Refining a nanobody against Aerococcus rhodanese, one design at a time

The target is rhodanese from Aerococcus, and its sequence is: MNQVTIEEFYDIVKADGSVNILDVRPRELYEEGHVPGAVHFPLSEIEDHLDDLDKDQVYYVICHDGKGSKKGTEILDKNGFNAINVEKGVPDYPGELEK

The binder is a nanobody, numbered here sequentially along the chain, and its starting sequence is: QVQLVESGGGLVQTGGSLRLSCAASGRTDDLGWMGWFRQAPGKEREFVSSINKRGNFRFYANSVKGRFTISRDNAKNTVYLQMNSLKAEDTAVYYCAAKDNGILRIRTPDEYDYWGQGTQVTVSS

Folding the sequences together gives this model.
Amino acid sequence: MNQVTIEEFYDIVKADGSVNILDVRPRELYEEGHVPGAVHFPLSEIEDHLDDLDKDQVYYVICHDGKGSKKGTEILDKNGFNAINVEKGVPDYPGELEK
Amino acid sequence: QVQLVESGGGLVQTGGSLRLSCAASGRTDDLGWMGWFRQAPGKEREFVSSINKRGNFRFYANSVKGRFTISRDNAKNTVYLQMNSLKAEDTAVYYCAAKDNGILRIRTPDEYDYWGQGTQVTVSS
């Protein structure tokens, strides 16, 4: 499984604001604040909507505490997608969030 | 409500290029995804491309990857589809579509809340 620390992730987002970020938290947490440019892709729906993802793209997977994003990354890996788990989660993100 | 108006369609020869525009008006601040579908005579409306609000997620149907580029100008509330290396198979009515939320369910027409009237693209040899 490919992983990055939350600090490495922050540096990546700062350097390239167009990176693909999947936020797998419940919708309410996403709406309270998320990493700039993150798309809500709830953990419970990943397997039902894999056809909405592109196997040629790299996806950073983030959640609240790193547990859900690890599981989401595993699902994506098993289905042939390029996924990178973000260790820790949105509460530990050092940058500003968007709504 | 939201209204979508497409423009830029027309007649072009194989190998040529067109740029479609979709201007959004009304309550546009909450549009999470905007994109393009197309429908050839006798076929179902099919996904072409979609872009999220921020513009950092851009998706394409396999049949158009490498030839079409979607972009978004939020100051103008307009989404563009640059179509290069056009083929006869690209002949269709192209529809702009938009949805109110940022949920990544973008390839099925039923997921989109608003639709334009369509613009004809015809590719001749």

Everything below, the structures as well as the gains and losses in binding, was computed by a model judging predicted interfaces; none of it was measured.

The first design carried Gly102Asn/Arg107Ala, two swaps in the binder's third loop, CDR3. Gly102 only grazed the target's Val39 and His40, while the Arg107 side chain hydrogen-bonded to the backbone of the target's Asp51. Gly102Asn/Arg107Ala: a worse binder, by prediction. The starting design stayed in place. The model settled on no reliable arrangement for the new residues, so their contacts can't be read. Alanine has no polar side chain to replace arginine's hydrogen bond, which may be part of the loss, but the pair doesn't show which swap mattered.

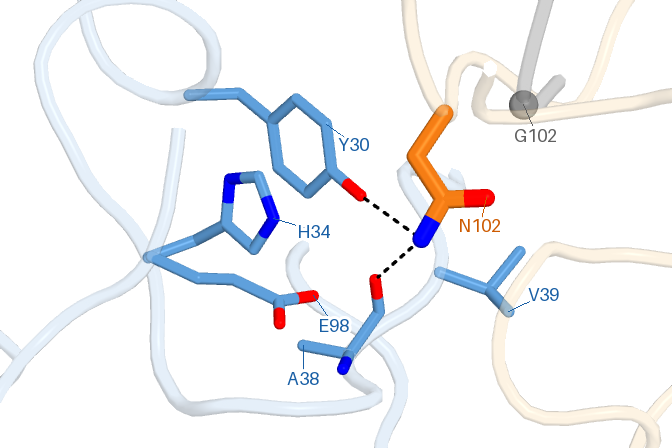
Close-up of Gly102Asn, with the old side chain in gray, the new one in orange and the target's Tyr30, His34, Ala38, Val39 and Glu98 in blue. Each close-up shows one of several predicted models, with close polar atoms joined by dashes; only those that persist from model to model count as bonds in the text.

The next design changed one residue in the second loop, CDR2: Asn52Tyr. Asn52 had made only light contact with the target's Gly37 and Val39. With Asn52Tyr, the binder likely ranks above the best design so far, and the swap was carried forward. Tyr52 now rested firmly against Val39. Nearby, Asn56 gave up its side-chain hydrogen bonds to the backbone of Val19 and Gly37, and its own backbone bonded to Asn20 instead. The likely reason for the gain is that a broad aromatic ring covers a greasy valine better than a small polar side chain does.

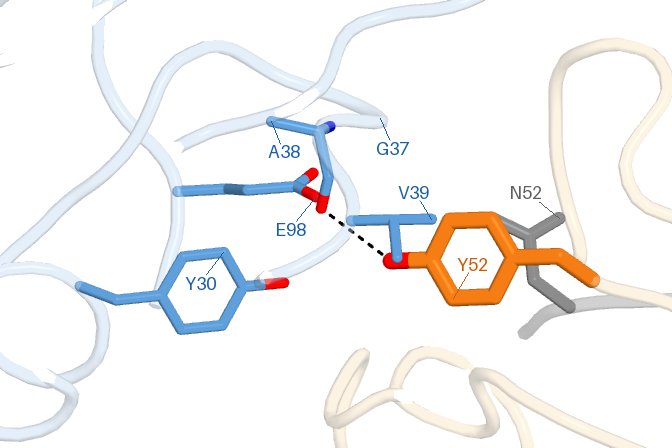
Close-up of Asn52Tyr, with the target's Tyr30, Gly37, Ala38, Val39 and Glu98.

Gly102Asn then came back by itself, on the design that already held Tyr52. Gly102 shared a backbone-to-backbone hydrogen bond with the target's His40 and had no side chain to offer. Here is the model's call for Gly102Asn: predicted binding is up. Asn102 became part of the best design so far. It kept the bond to His40, and its side chain added a hydrogen bond and close contact with the target's Tyr30. That extra polar contact probably helped. The result also shifts suspicion for the first design's loss toward Arg107Ala, though the background had changed in between.

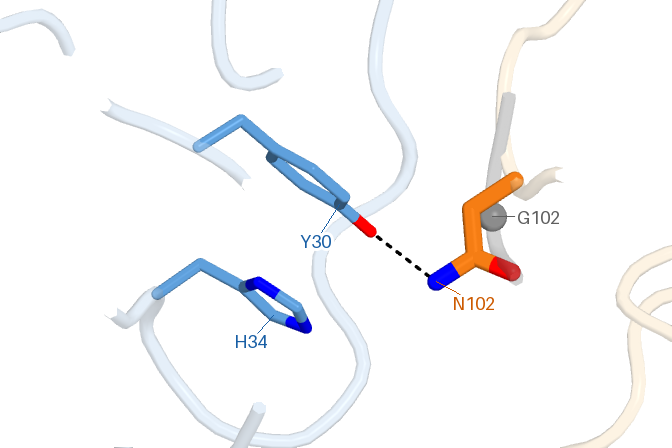
Close-up of Gly102Asn on the design with Tyr52, with the target's Tyr30 and His34.

Two CDR3 residues changed together in the following design, Asn102Arg/Arg105Pro. Asn102 held Tyr30 and His40 as just described. Arg105 formed a salt bridge with the target's Glu45 and lay against His49. The Asn102Arg/Arg105Pro substitution is predicted to reduce affinity for the target, and by a large margin, so it was dropped. The model offered no dependable placement for either new side chain. Proline carries no charge to pair with Glu45, a plausible cost, but the two swaps can't be separated here.

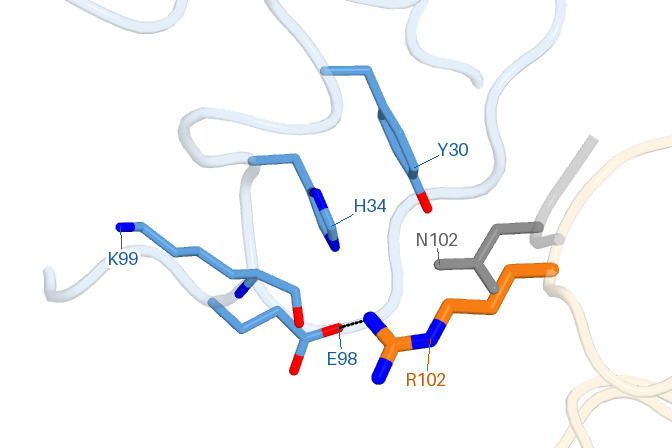
Close-up of Asn102Arg, with the target's Tyr30, His34, Glu98 and Lys99.

Arg58Ile/Asn101Asp paired a CDR2 swap with a CDR3 swap. Arg58 reached the target's Gln57 through a backbone hydrogen bond, and Asn101 had no lasting contact with the target. Introduce Arg58Ile/Asn101Asp and what you get is a predicted improvement in binding. Both swaps were kept. Ile58 brushed the target's Asp54 at most, and Asp101 still touched nothing steadily. These contacts don't explain the gain, nor do they show which swap earned it.

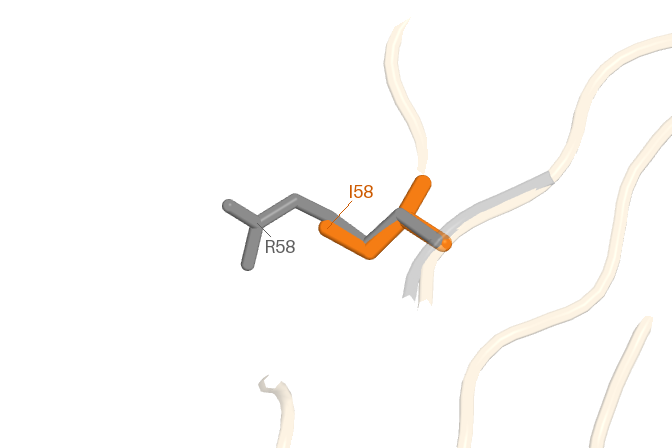
Close-up of Arg58Ile, where no target residue is near enough to be drawn.

The next design held Leu104Phe/Arg107Lys, both in CDR3. Leu104 sat among the target's Val39, Phe41, Asp52 and Leu53 and shared a backbone-to-backbone hydrogen bond with His40. Arg107 bonded through its side chain to the backbone of Asp51 and through its own backbone to Asp52. With Leu104Phe/Arg107Lys in place, the binder appears, in the model, to underperform the best design so far by a wide margin. It was set aside. No firm pose emerged for the new residues. Phenylalanine is as greasy as leucine but bulkier, so a poor fit is possible; lysine may equally be to blame.

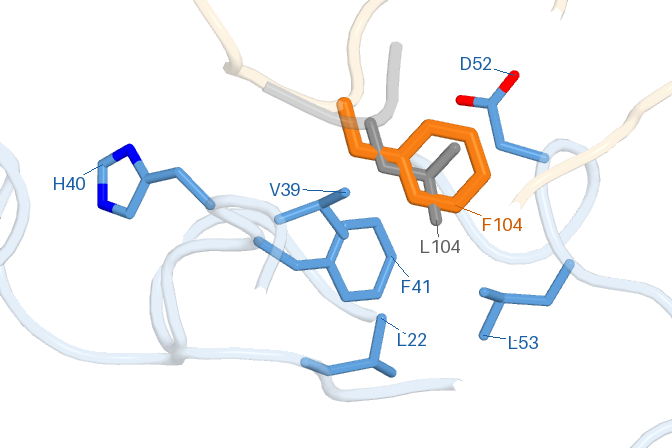
Close-up of Leu104Phe, with the target's Leu22, Val39, His40, Phe41, Asp52 and Leu53.

Arg105Leu tested one CDR3 position alone. Arg105 was still paired with the target's Glu45 and resting on His49. Arg105Leu: a far worse binder, the model predicts. Arginine stayed. Leu105 still lay against Phe41, Glu45 and His49, so contact as such was not lost. What went missing was the salt bridge, and leaving the acidic Glu45 without a positive partner is the likely cost.

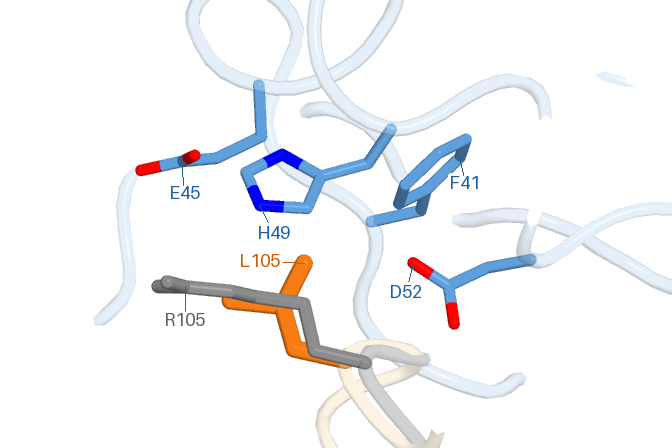
Close-up of Arg105Leu, with the target's Phe41, Glu45, His49 and Asp52.

Ile103Asn/Leu104Arg changed two greasy neighbors in CDR3. Ile103 covered the target's His40 and Pro42, and Leu104 filled the space by Val39, Phe41, Asp52 and Leu53. With Ile103Asn/Leu104Arg, the binder likely ranks far below the best design so far, and neither swap was kept. The model couldn't place the new side chains with any assurance. A polar and a charged residue probably suit this mostly greasy surface poorly, though the share of each is unknown.

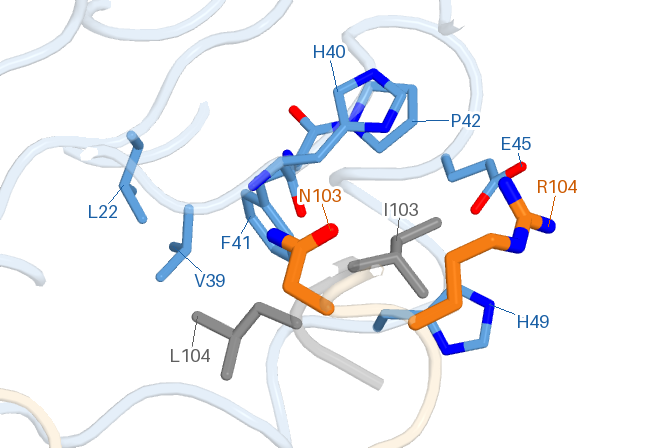
Close-up of Ile103Asn/Leu104Arg laid onto the earlier design's pose, with the target's Leu22, Val39, His40, Phe41, Pro42, Glu45 and His49.

Asn56His/Asn102Ile reached into both CDR2 and CDR3. Asn56 touched the target's Ser18 and hydrogen-bonded through its side chain to the backbone of Val19 and Gly37; Asn102 was bonded to Tyr30. Here is the model's call for Asn56His/Asn102Ile: predicted binding is sharply down. Both asparagines remained. The new contacts were too uncertain to interpret. Isoleucine can't make a side-chain hydrogen bond to Tyr30, which may have hurt, but histidine's part can't be told apart.

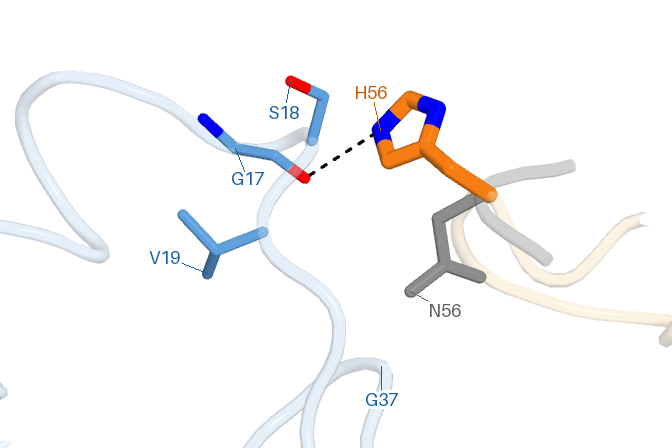
Close-up of Asn56His, with the target's Gly17, Ser18, Val19 and Gly37.

The same CDR2 position changed again in Asn56Ser/Ile103Leu. Asn56 had the contacts just listed, and Ile103 lay over His40 and Pro42. The Asn56Ser/Ile103Leu substitution is predicted to enhance affinity for the target, and both swaps were carried forward. Ser56 kept its touch on Ser18 but not the hydrogen bonds to Val19 and Gly37. Leu103 covered the same two residues as before, and Tyr52 now also reached Gly37. That added contact may contribute, but the contacts don't settle which swap helped.

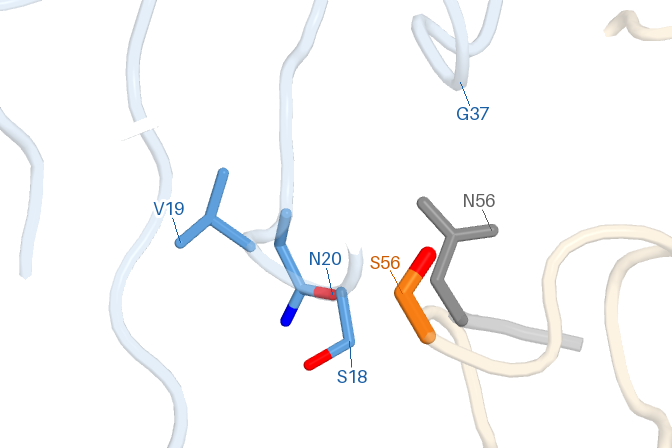
Close-up of Asn56Ser, with the target's Ser18, Val19, Asn20 and Gly37.

Ser56Gly/Phe57Tyr followed, again in CDR2. Ser56 touched Ser18, and Phe57 was buried among the target's Asn20, Ile21, Leu22, Val39 and Tyr59. Introduce Ser56Gly/Phe57Tyr and what you get is a large predicted decline in binding. The serine and phenylalanine stayed. Gly56 made a backbone-to-backbone hydrogen bond with Ser18. Tyr57 bonded to the backbone of Ile21 and Gly37 but no longer touched Leu22 or Tyr59, and Tyr52 lost its hold on Gly37. The lost greasy contact probably outweighed the new polar bonds.

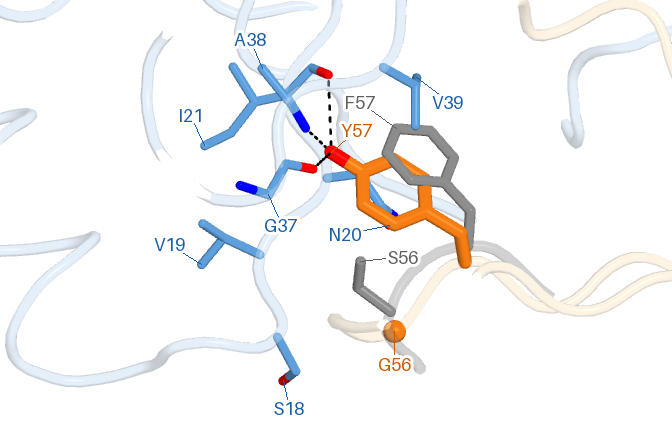
Close-up of Ser56Gly/Phe57Tyr, with the target's Ser18, Val19, Asn20, Ile21, Gly37, Ala38 and Val39.

Ile58Trp/Ile106Val touched CDR2 and CDR3. Both isoleucines met the target through backbone hydrogen bonds, Ile58 to Gln57 and Ile106 to Asp52. With Ile58Trp/Ile106Val in place, the binder appears, in the model, to fall far short of the best design so far. It was not kept. Both backbone bonds survived, and small contacts elsewhere were both won and lost. Nothing in them accounts for so large a drop.

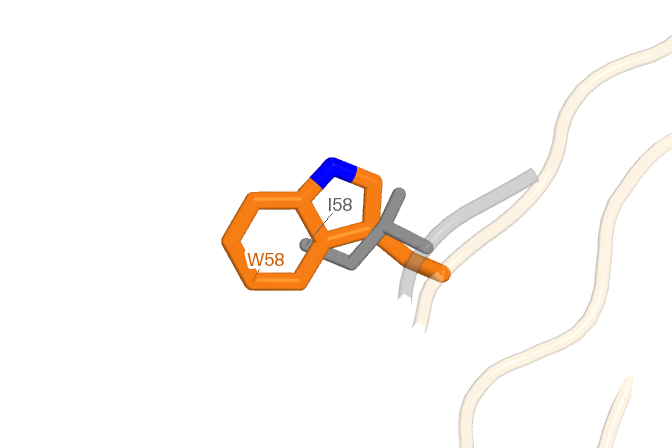
Close-up of Ile58Trp, where no target residue is near enough to be drawn.

Arg54Tyr changed a single CDR2 residue. Arg54 touched the target's Gly37 and formed a salt bridge with Glu98. Arg54Tyr: about the same predicted binding. The best design so far kept its arginine. Tyr54 still met Gly37 and Glu98, now with a hydrogen bond to the latter. That bond may roughly make up for the lost charge pairing.

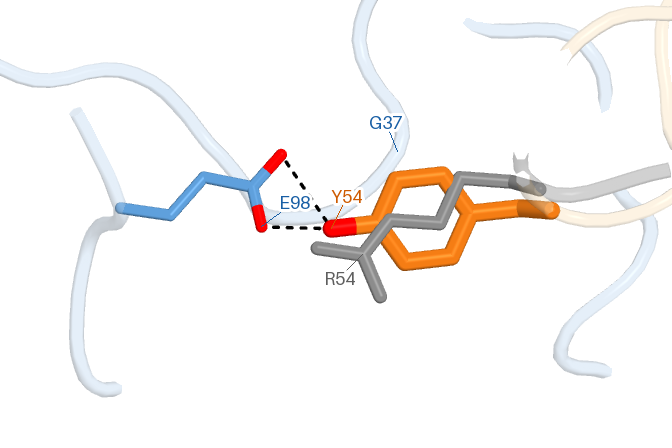
Close-up of Arg54Tyr, with the target's Gly37 and Glu98.

Arg105Asp returned to the CDR3 arginine that pairs with Glu45 and rests on His49. With Arg105Asp, the binder likely ranks far below the best design so far, so arginine remained. Asp105 still touched His49, but the salt bridge was gone and its negative charge sat close to the target's Asp52. Reversing the charge beside acidic residues is the probable cause. Arg107 did gain a salt bridge with Asp52, evidently not enough to compensate.

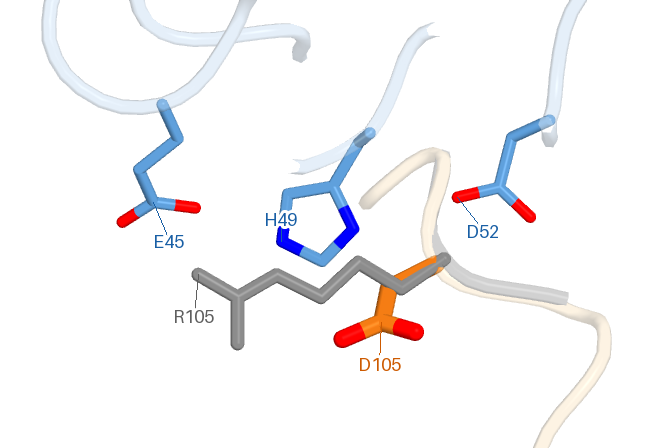
Close-up of Arg105Asp, with the target's Glu45, His49 and Asp52.

Leu103Ile/Arg105Thr again involved that arginine, together with Leu103, which covered His40 and Pro42. Here is the model's call for Leu103Ile/Arg105Thr: predicted binding is far down. Neither swap was adopted. Thr105 stayed against His49 without the salt bridge to Glu45, and Ile103 made only glancing contact with Val39 and His40. The missing charge pairing is a likely contributor, but the weaker contact at 103 may count too.

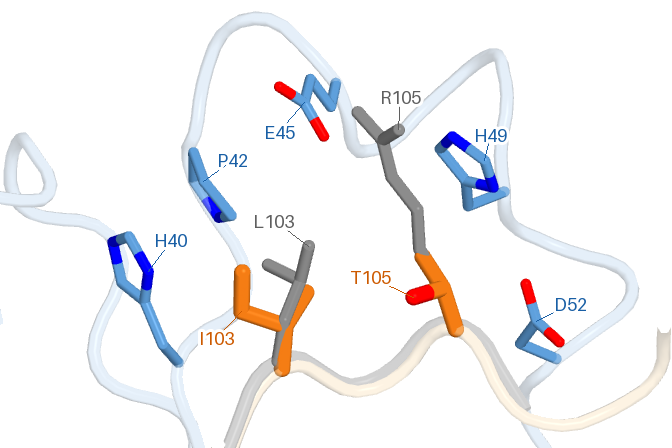
Close-up of Leu103Ile/Arg105Thr, with the target's His40, Pro42, Glu45, His49 and Asp52.

Trp33Phe/Asp100Leu joined a swap in the first loop, CDR1, to one in CDR3. Trp33 lay against the target's Val39, and Asp100 had no steady contact. The Trp33Phe/Asp100Leu substitution is predicted to enhance affinity for the target, and both swaps were carried forward. Phe33 kept the contact with Val39, Leu100 still met nothing steadily, and Arg54 gained a touch on Pro36. The contacts leave most of the gain unexplained and don't divide it between the two.

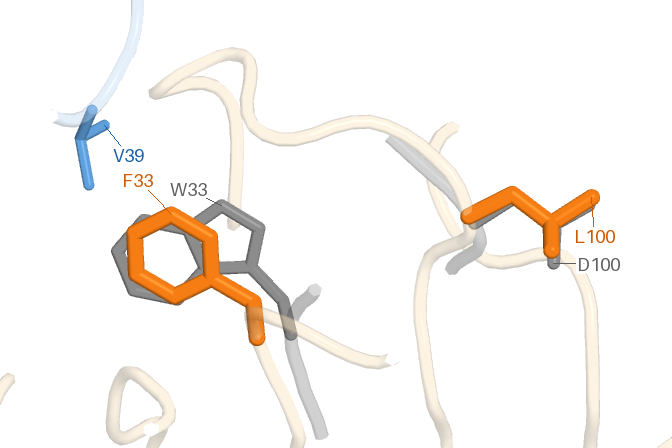
Close-up of Trp33Phe/Asp100Leu, with the target's Val39.

The last design was Phe57Tyr/Asn102Gln. Phe57 sat in its greasy surroundings, and Asn102 was bonded to Tyr30 and His40. Introduce Phe57Tyr/Asn102Gln and what you get is a large predicted decline in binding, so it was not kept. Tyr57 held all of the old contacts and added bonds to the backbone of Ile21 and Leu22. Gln102 still touched Tyr30 but lost the side-chain hydrogen bond to it, a possible cause, though the pair leaves this open.

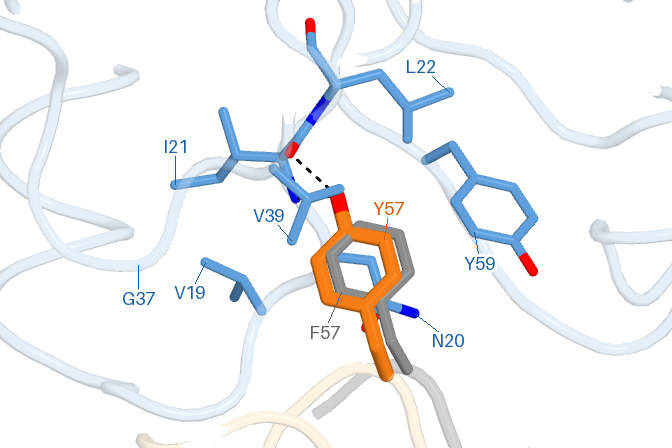
Close-up of Phe57Tyr, with the target's Val19, Asn20, Ile21, Leu22, Gly37, Val39 and Tyr59.

The best design overall is therefore the one completed by Trp33Phe/Asp100Leu, which also carries Asn52Tyr, Asn56Ser, Arg58Ile, Asn101Asp, Gly102Asn and Ile103Leu. It is predicted to bind far better than the starting design, and its sequence is: QVQLVESGGGLVQTGGSLRLSCAASGRTDDLGFMGWFRQAPGKEREFVSSIYKRGSFIFYANSVKGRFTISRDNAKNTVYLQMNSLKAEDTAVYYCAAKLDNLLRIRTPDEYDYWGQGTQVTVSS

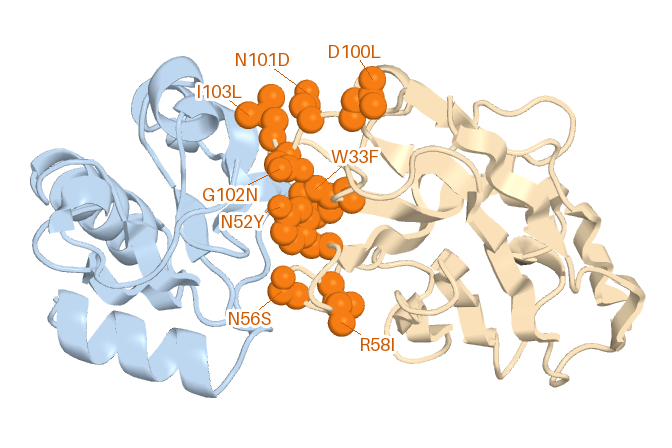
The whole final complex, with the target in pale blue, the binder in pale orange and the side chains that differ from the start as orange spheres.

What the predictions favor on this target is a greasy center with charge pairing around it. The clearest single lesson is at 105: keep arginine there, facing Glu45 and His49. Leucine and aspartate each failed alone, and proline and threonine failed in pairs. Asn52Tyr and Gly102Asn each helped alone, favoring an aromatic ring against Val39 and a side chain at 102 that can hydrogen-bond to Tyr30. Arginine, isoleucine and glutamine at 102 all appeared in losing pairs.

Other positions need more caution. Leucine at 104, near Val39, Phe41 and Leu53, and phenylalanine at 57, near Ile21, Leu22 and Val39, look worth keeping, but their replacements were only tried in pairs. The same holds for Arg107, which bonds to the backbone of Asp51. Leucine at 103, serine at 56, isoleucine at 58 and phenylalanine at 33 arrived in winning pairs, so their separate value is unproven. Position 54 accepts arginine or tyrosine beside Glu98. Lys53 and Lys65 form salt bridges with Glu98 and Asp54 and were never varied, so keeping them is the cautious choice. Above all, avoid putting negative charge near Glu45 and Asp52, and be wary of polar or charged side chains where 103 and 104 meet the greasy surface.